# Side-chain swaps in a minibinder for a methyltransferase

The target is a SAM-dependent methyltransferase from Actinomycetes, or possibly one domain of it.

Target sequence: MDFDRPVALIMHAVLDFLPDHTNPYGIVSRLLEPLAPGSYLSLTHCTSDFAPEAWGAVIDTYERRGIQAQARTKTEVLRFFRGLELVDPGLVVAHRWRPEPASGPSLVTDTQVSMYAGLARRSAGRERAGMGA

Starting binder: DVHMKFEIYLYPLFKEALKSGNFDDAIRYAKLIQELFEEVFENRGYKVKSDFKYDKKSGTFKITFYVYKKN

A model of the two together, with the target as the first chain:
Amino acid sequence: MDFDRPVALIMHAVLDFLPDHTNPYGIVSRLLEPLAPGSYLSLTHCTSDFAPEAWGAVIDTYERRGIQAQARTKTEVLRFFRGLELVDPGLVVAHRWRPEPASGPSLVTDTQVSMYAGLARRSAGRERAGMGA
Amino acid sequence: DVHMKFEIYLYPLFKEALKSGNFDDAIRYAKLIQELFEEVFENRGYKVKSDFKYDKKSGTFKITFYVYKKN
Repeated sequence: MDFDRPVALIMHAVLDFLPDHTNPYGIVSRLLEPLAPGSYLSLTHCTSDFAPEAWGAVIDTYERRGIQAQARTKTEVLRFFRGLELVDPGLVVAHRWRPEPASGPSLVTDTQVSMYAGLARRSAGRERAGMGA
Repeated sequence: DVHMKFEIYLYPLFKEALKSGNFDDAIRYAKLIQELFEEVFENRGYKVKSDFKYDKKSGTFKITFYVYKKN
């Protein structure tokens, strides 16, 4: 199944519940495959990069309730966007992704947020350059 | 008793869908998302239910998953 028209696929705090053994990179690749050029992928993902002990406790709480989850490093989250073009400012901690100018200086820290956010688009140019050139 | 709930959103980036009401591709894609995530969680031993709703004001499709402890 292929889409003729572009869409935005939005998965905020979703892949956190797909540990590596469920092959989340393959799942995302399969979801992206039918998307038309000009489609977008928007993700957020929890990270233990800034507060590993606190995130360990969060994961333990989910596991005690019978649900496995996984925090990921920036590099691991970037891998979900492989083959796509990241929209400025790229993958950043969520409060840094295009904050409102009228908000003034942010009082939240990277540690307090502990979540990456990114937006990327599927470009037709690179995949079709070999066919059109 | 629901252990976890999460949502996936799908937003058509073309205006003709809103005018014509032709969301067939979006609905088919939403069903793929439902089937894939239900299978992933069911294979892990969860009971999973999902629903699919269209919000005409925003032009957004919302897929909600309800994950339950294994029986």

All structures and outcomes here are computed rather than measured, so real binding may differ.

## The helix face and nearby strand and loop

What happens when the binder takes Tyr9→Phe in its strand and Phe37→Met in its helix?

Result: Predicted binding is about level with the parent, the best design so far, which stays in place until a variant beats it. Phe9 keeps the backbone hydrogen bond and packing with target Ile10. Met37 holds target Leu18 but gives up Val14, Ile27 and Leu31, while binder Leu36 gains target Arg30. A flexible, nonpolar side chain seems acceptable at 37.

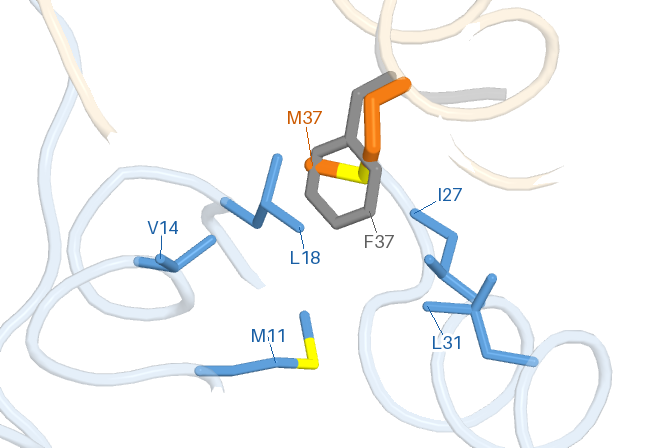
Phe37→Met beside target Val14, Leu18, Ile27 and Leu31, with the old side chain gray, the new one orange and the target's residues blue. Each close-up shows one of several predicted models, with close polar atoms joined by dashes; only those that persist from model to model count as bonds in the text.

How does the binder fare with Glu16→Gln in the loop and Phe41→Met in the helix?

Result: This variant is a poorer predicted binder. Neutral Gln16 cannot keep the salt bridge to target Arg5, and Met41 only grazes target Leu18, where the phenyl ring rested. Either loss could be responsible.

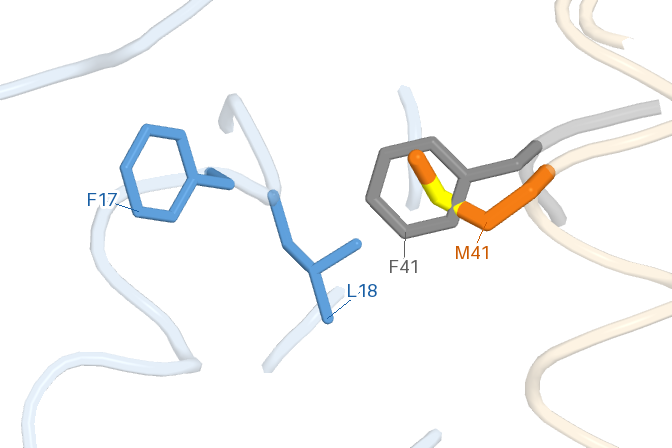
Phe41→Met near target Phe17 and Leu18.

What follows from Leu13→Arg in the loop and Asp25→Ser in the helix?

Result: The pair is computed to be unfavorable. Leu13 lies against target Pro6, Val7, Ala8 and Tyr40 and forms a backbone hydrogen bond with Pro6; Arg13 makes no lasting contact. Ser25 keeps target Phe3 and removes a negative charge near target Asp4, so the likelier problem is a charge on the nonpolar patch at 13.

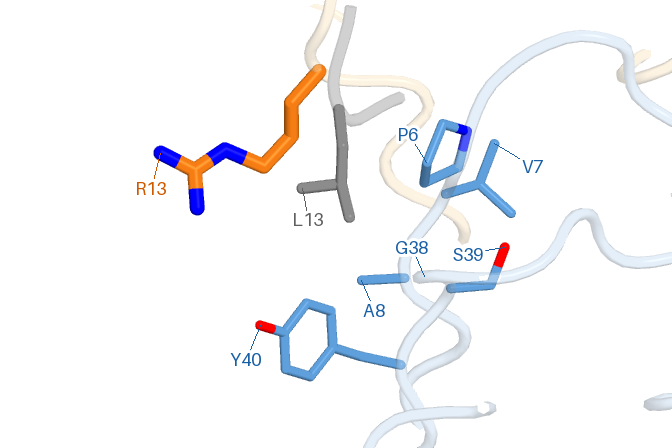
Leu13→Arg near target Pro6, Val7, Ala8 and Tyr40.

What is the effect of Phe6→Met in the strand with Phe37→Trp in the helix?

Result: The variant is a much poorer predicted binder. Both residues keep their partners and add one: target Phe17 for Met6 and target Met11 for Trp37. Binder Leu13 loses target Ala8, but the contacts do not explain so large a drop. The bulky indole may crowd the site.

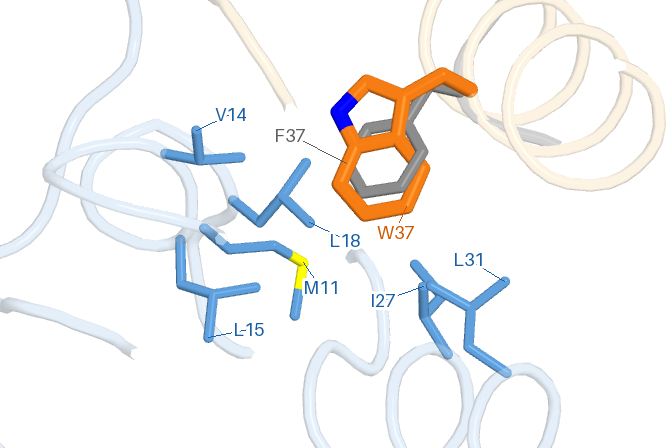
Phe37→Trp among target Met11, Val14, Leu18, Ile27 and Leu31.

How do Tyr9→Trp in the strand and Tyr29→Arg in the helix compare with the parent?

Result: Together they are computed to be strongly unfavorable, and the binder cannot be placed reliably. In the parent, Tyr29 touches target Phe3, Leu31, Pro34 and Leu35 and hydrogen-bonds to the Leu31 backbone. Arginine plausibly suits that greasy site badly, though Trp9, beside target Ile10, may contribute.

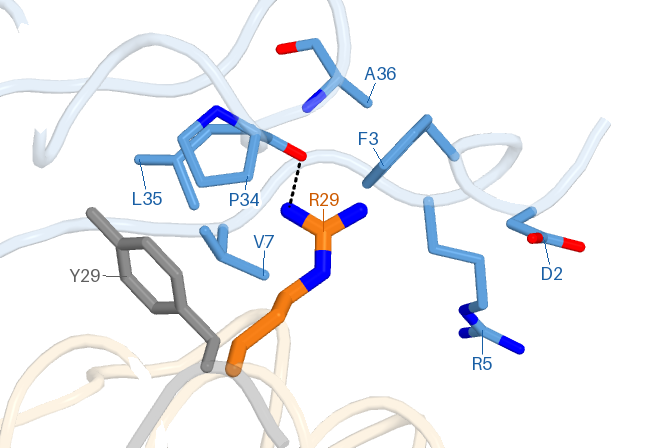
Tyr29→Arg near target Phe3, Pro34 and Leu35.

## Along the strand

What do the neighboring swaps Ile8→Met and Tyr9→Arg do?

Result: Predicted binding hardly changes. Met8 covers target Met11 and Val14 as isoleucine does, and Arg9 retains the packing and backbone bond with target Ile10. Strand pairing uses main-chain atoms, which may be why position 9 accepts such different chemistry.

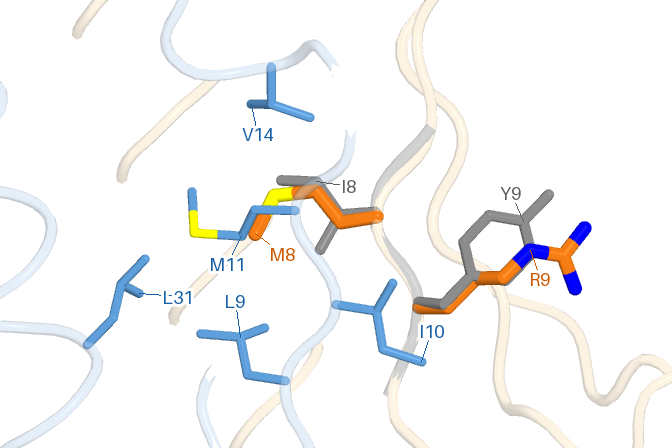
Ile8→Met and Tyr9→Arg beside target Ile10, Met11 and Val14.

What about Met4→Ile with Phe6→Met, earlier in the strand?

Result: This variant is neither a better nor a poorer predicted binder. Ile4 still meets target Phe17 and Ile67, while Met6 keeps target Val14 and adds Phe17. Since Met6 is tolerated here, Trp37 becomes the main suspect in their earlier pairing.

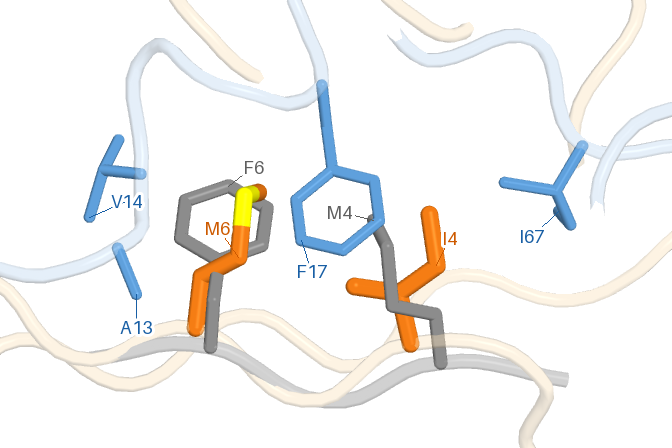
Met4→Ile and Phe6→Met near target Val14, Phe17 and Ile67.

## Where helix and strand meet the target

How does the helix respond to Asp25→Tyr and Phe37→Tyr?

Result: A much poorer predicted binder emerges. Tyr25 shifts from target Phe3 to Arg5 and Val7. Tyr37 keeps target Leu18 and gains Met11 but loses Val14, Ile27 and Leu31. Met37 sheds those same contacts without harm, so the trouble may be a hydroxyl in a nonpolar site, or the new bulk at 25.

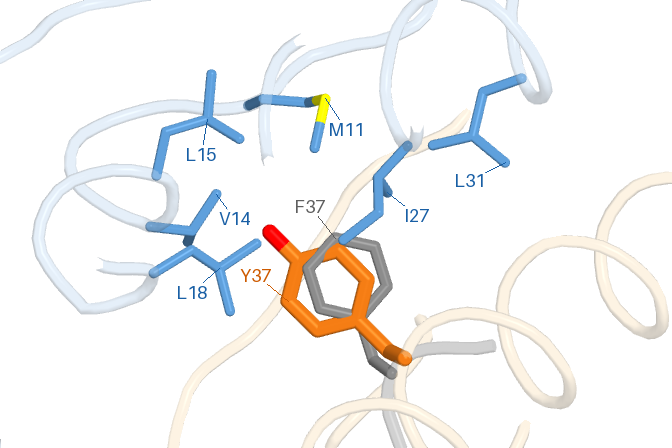
Phe37→Tyr among target Met11, Val14, Leu18, Ile27 and Leu31.

What comes of Tyr11→Asp in the strand and Arg28→Tyr in the helix?

Result: These swaps are computed to be unfavorable. Asp11 keeps the backbone bond to target Ala8 and now packs against it, and Tyr28 still touches target Met1. However, binder Leu13 loses its hold on target Pro6 and Ala8. Aspartate is a weak strand former and may unsettle the adjoining loop.

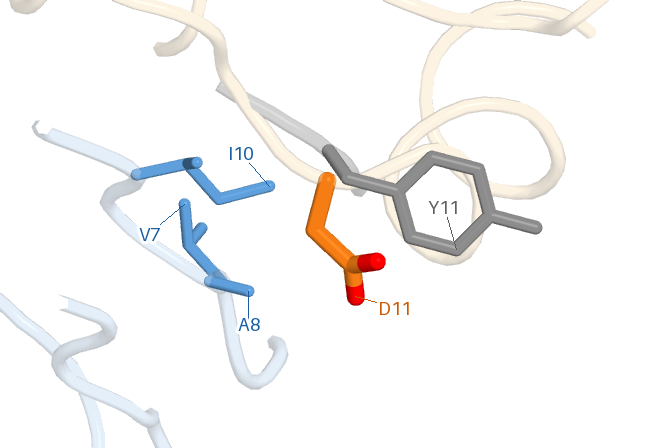
Tyr11→Asp beside target Val7, Ala8 and Ile10.

Where do the helix swaps Ala26→Asp and Val40→Ile leave the design?

Result: It is about as good a predicted binder as the parent. Asp26 sits more firmly on target Phe3 and forms a salt bridge with target Arg5. Ile40 keeps target Ile27, while binder Leu36 loses it. The changes may offset one another, or the salt bridge may add little.

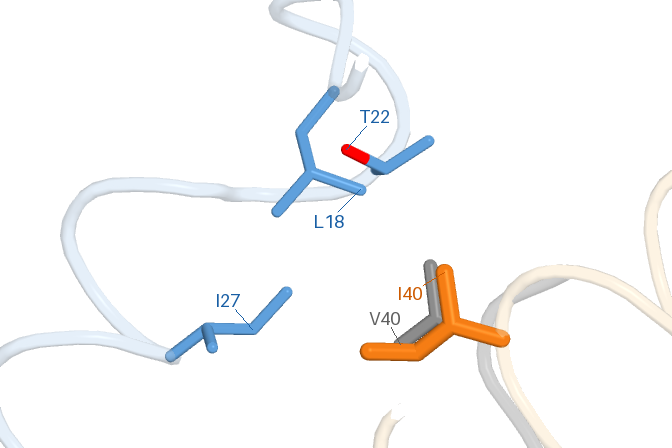
Val40→Ile near target Leu18, Thr22 and Ile27.

What happens with Leu36→Ala and Phe41→Ile, both on the helix?

Result: The combination is computed to be highly unfavorable, with no dependable model of the complex. In the parent, Leu36 covers target Ile27 and Leu31, and Phe41 covers target Leu18. Shrinking both probably removes too much nonpolar packing.

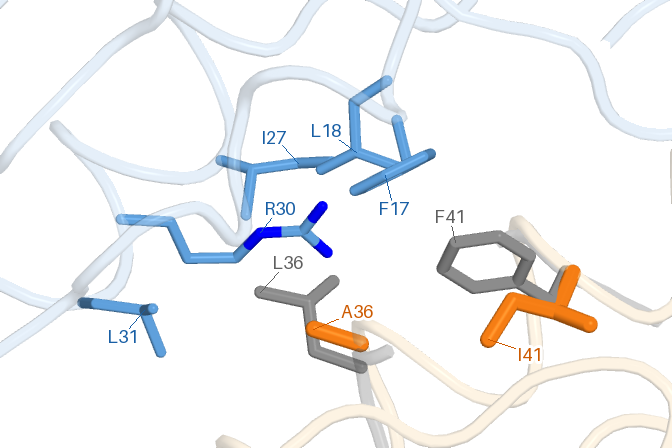
Leu36→Ala and Phe41→Ile near target Leu18, Ile27 and Leu31.

How does the strand take Ile8→Gln and Leu10→Tyr?

Result: This is a far poorer predicted binder, and its position on the target is uncertain. The parent's Ile8 rests on target Met11 and Val14, and its Leu10 on target Val7. A polar amide and a larger ring may both be ill suited to these nonpolar sites.

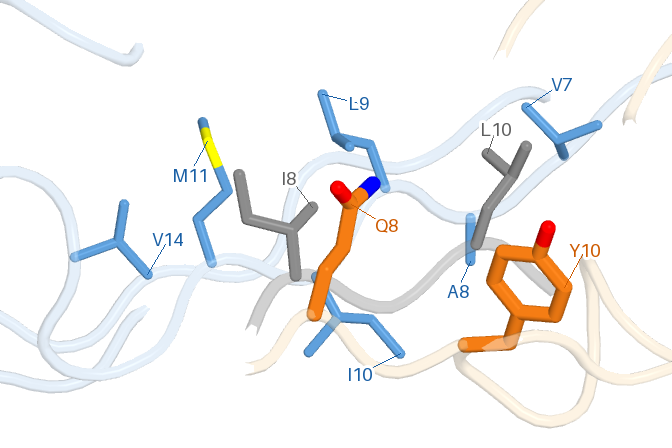
Ile8→Gln and Leu10→Tyr near target Val7, Met11 and Val14, with the variant laid onto the parent's pose.

## The ends of the strand and helix

What changes with Tyr9→Lys in the strand and Leu13→Val just beyond it?

Result: The pair is computed to be roughly neutral. Lys9 preserves the contacts with target Ile10. Val13 no longer reaches target Ala8 but keeps Pro6, Val7, Tyr40 and the backbone bond, suggesting that a smaller nonpolar residue suffices.

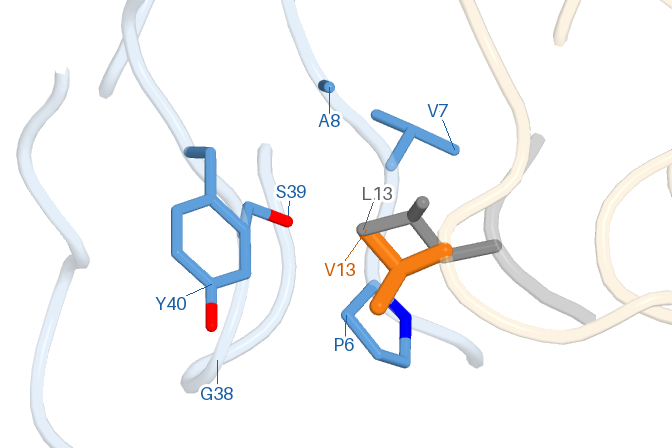
Leu13→Val beside target Pro6, Val7, Ala8 and Tyr40.

What do Met4→Phe near the strand's start and Arg44→Gln near the helix's end bring?

Result: The variant is a better predicted binder and becomes the parent. Phe4 keeps target Phe17 and Ile67, offering them a broad aromatic face. Gln44 drops arginine's hydrogen bond to the target Phe17 backbone, stays on Thr22, and both packs and hydrogen-bonds with Gln68. Binder Phe41 gains target Phe17, while binder Tyr46 loses its bond to target Gly66. Closer packing around Phe17 may explain the gain, but neither swap can be credited alone.

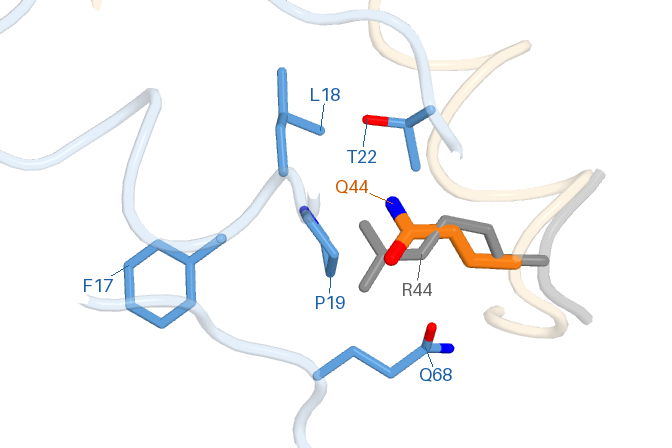
Arg44→Gln near target Phe17, Thr22 and Gln68.

How does this parent respond to His3→Leu in the strand and Leu13→Val in the loop?

Result: The swaps are computed to be favorable, and both are carried forward. Leu3 gives up histidine's hydrogen bond to the target Arg65 backbone but keeps Ile67, a natural partner for leucine. Val13 retains its predecessor's contacts. Binder Asn22 now touches target Phe3 and bonds to the backbone of Asp4 and Arg5, while binder Phe14 leaves Arg5. Val13's earlier neutral showing hints that Leu3 matters, though the backgrounds differ.

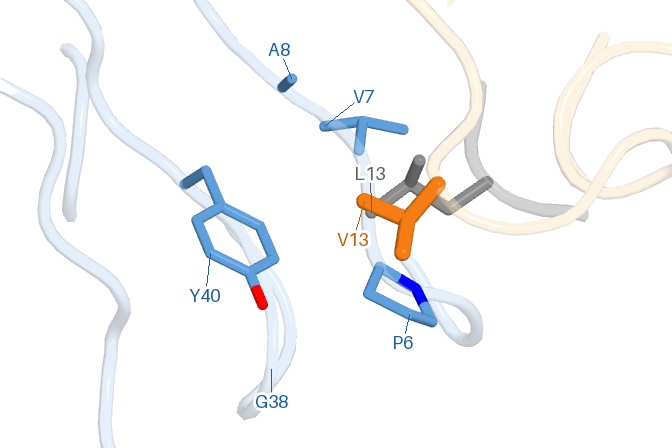
Leu13→Val against target Pro6, Val7 and Tyr40.

What results from Phe4→Met in the strand and Leu32→Pro in the helix?

Result: Compared with the updated parent, this is a poorer predicted binder. Met4 still touches target Phe17 and Ile67, and Pro32 packs on target Met1, which leucine only brushes. Binder Asn22 loses target Phe3 and Asp4, and binder Ile8 loses target Val14, despite gains elsewhere. Proline may distort the helix, so this does not isolate the value of Phe4.

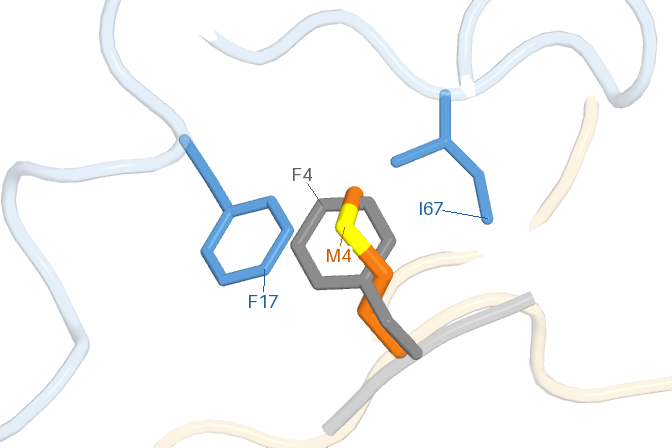
Phe4→Met beside target Phe17 and Ile67.

What is the effect of Tyr11→Met in the strand and Tyr46→Trp in the loop after the helix?

Result: The pair is computed to be unfavorable and is not kept. Met11 maintains the backbone bond to target Ala8 and adds packing on Ile10. Trp46 trades tyrosine's hydrogen bond to the target Gln68 backbone for contact with Gly66 and Ile67. Binder Asn22 also loses target Phe3 and its bond to the Arg5 backbone. The lost hydrogen bonds may outweigh the added packing.

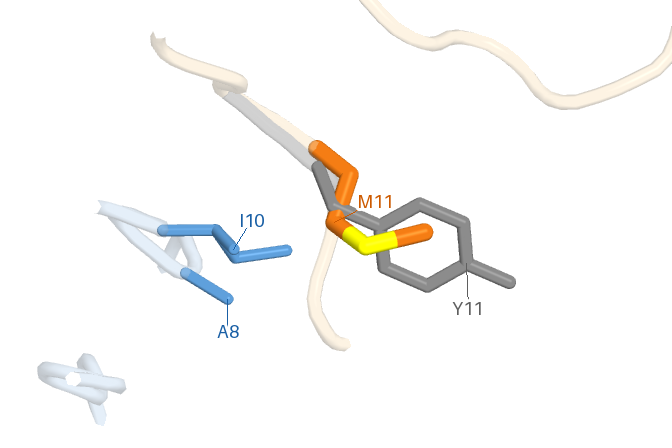
Tyr11→Met beside target Ala8 and Ile10.

## The whole interface

The best design overall carries His3→Leu, Met4→Phe, Leu13→Val and Arg44→Gln. It is a better predicted binder than the start, with a confidently modelled interface.

Final binder: DVLFKFEIYLYPVFKEALKSGNFDDAIRYAKLIQELFEEVFENQGYKVKSDFKYDKKSGTFKITFYVYKKN

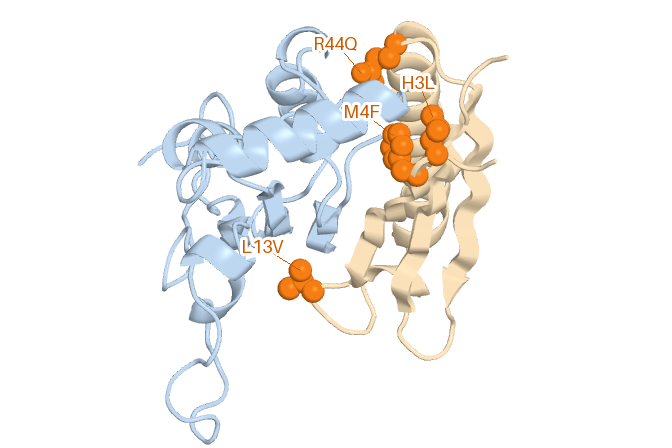
The whole final complex, with the target pale blue, the binder pale orange and the side chains that differ from the start as orange spheres.

The predictions favor a binder whose residues 9, 11 and 13 pair through their backbone with target Ile10, Ala8 and Pro6. Position 9 accepts tyrosine, phenylalanine, arginine or lysine, while both variants replacing Tyr11 fare worse. Nonpolar side chains suit binder positions 3 and 4 against target Ile67 and Phe17, positions 6, 8 and 10 against target Val14, Met11 and Val7, and position 13, where leucine or valine serves.

On the binder's helix, the models favor Tyr29 by target Phe3, Leu31 and Pro34, with Leu36, phenylalanine or methionine at 37, valine or isoleucine at 40, and Phe41 covering the target's surface from Val14 to Leu31. At the edges, binder Asn22, Gln44 and Tyr46 supply hydrogen bonds to the target's backbone.

Because the swaps come in pairs, the cautions are inferences. The predictions argue against arginine at binder positions 13 or 29, glutamine at 8 with tyrosine at 10, tryptophan or tyrosine at 37, shrinking 36 and 41 together, and proline within the helix.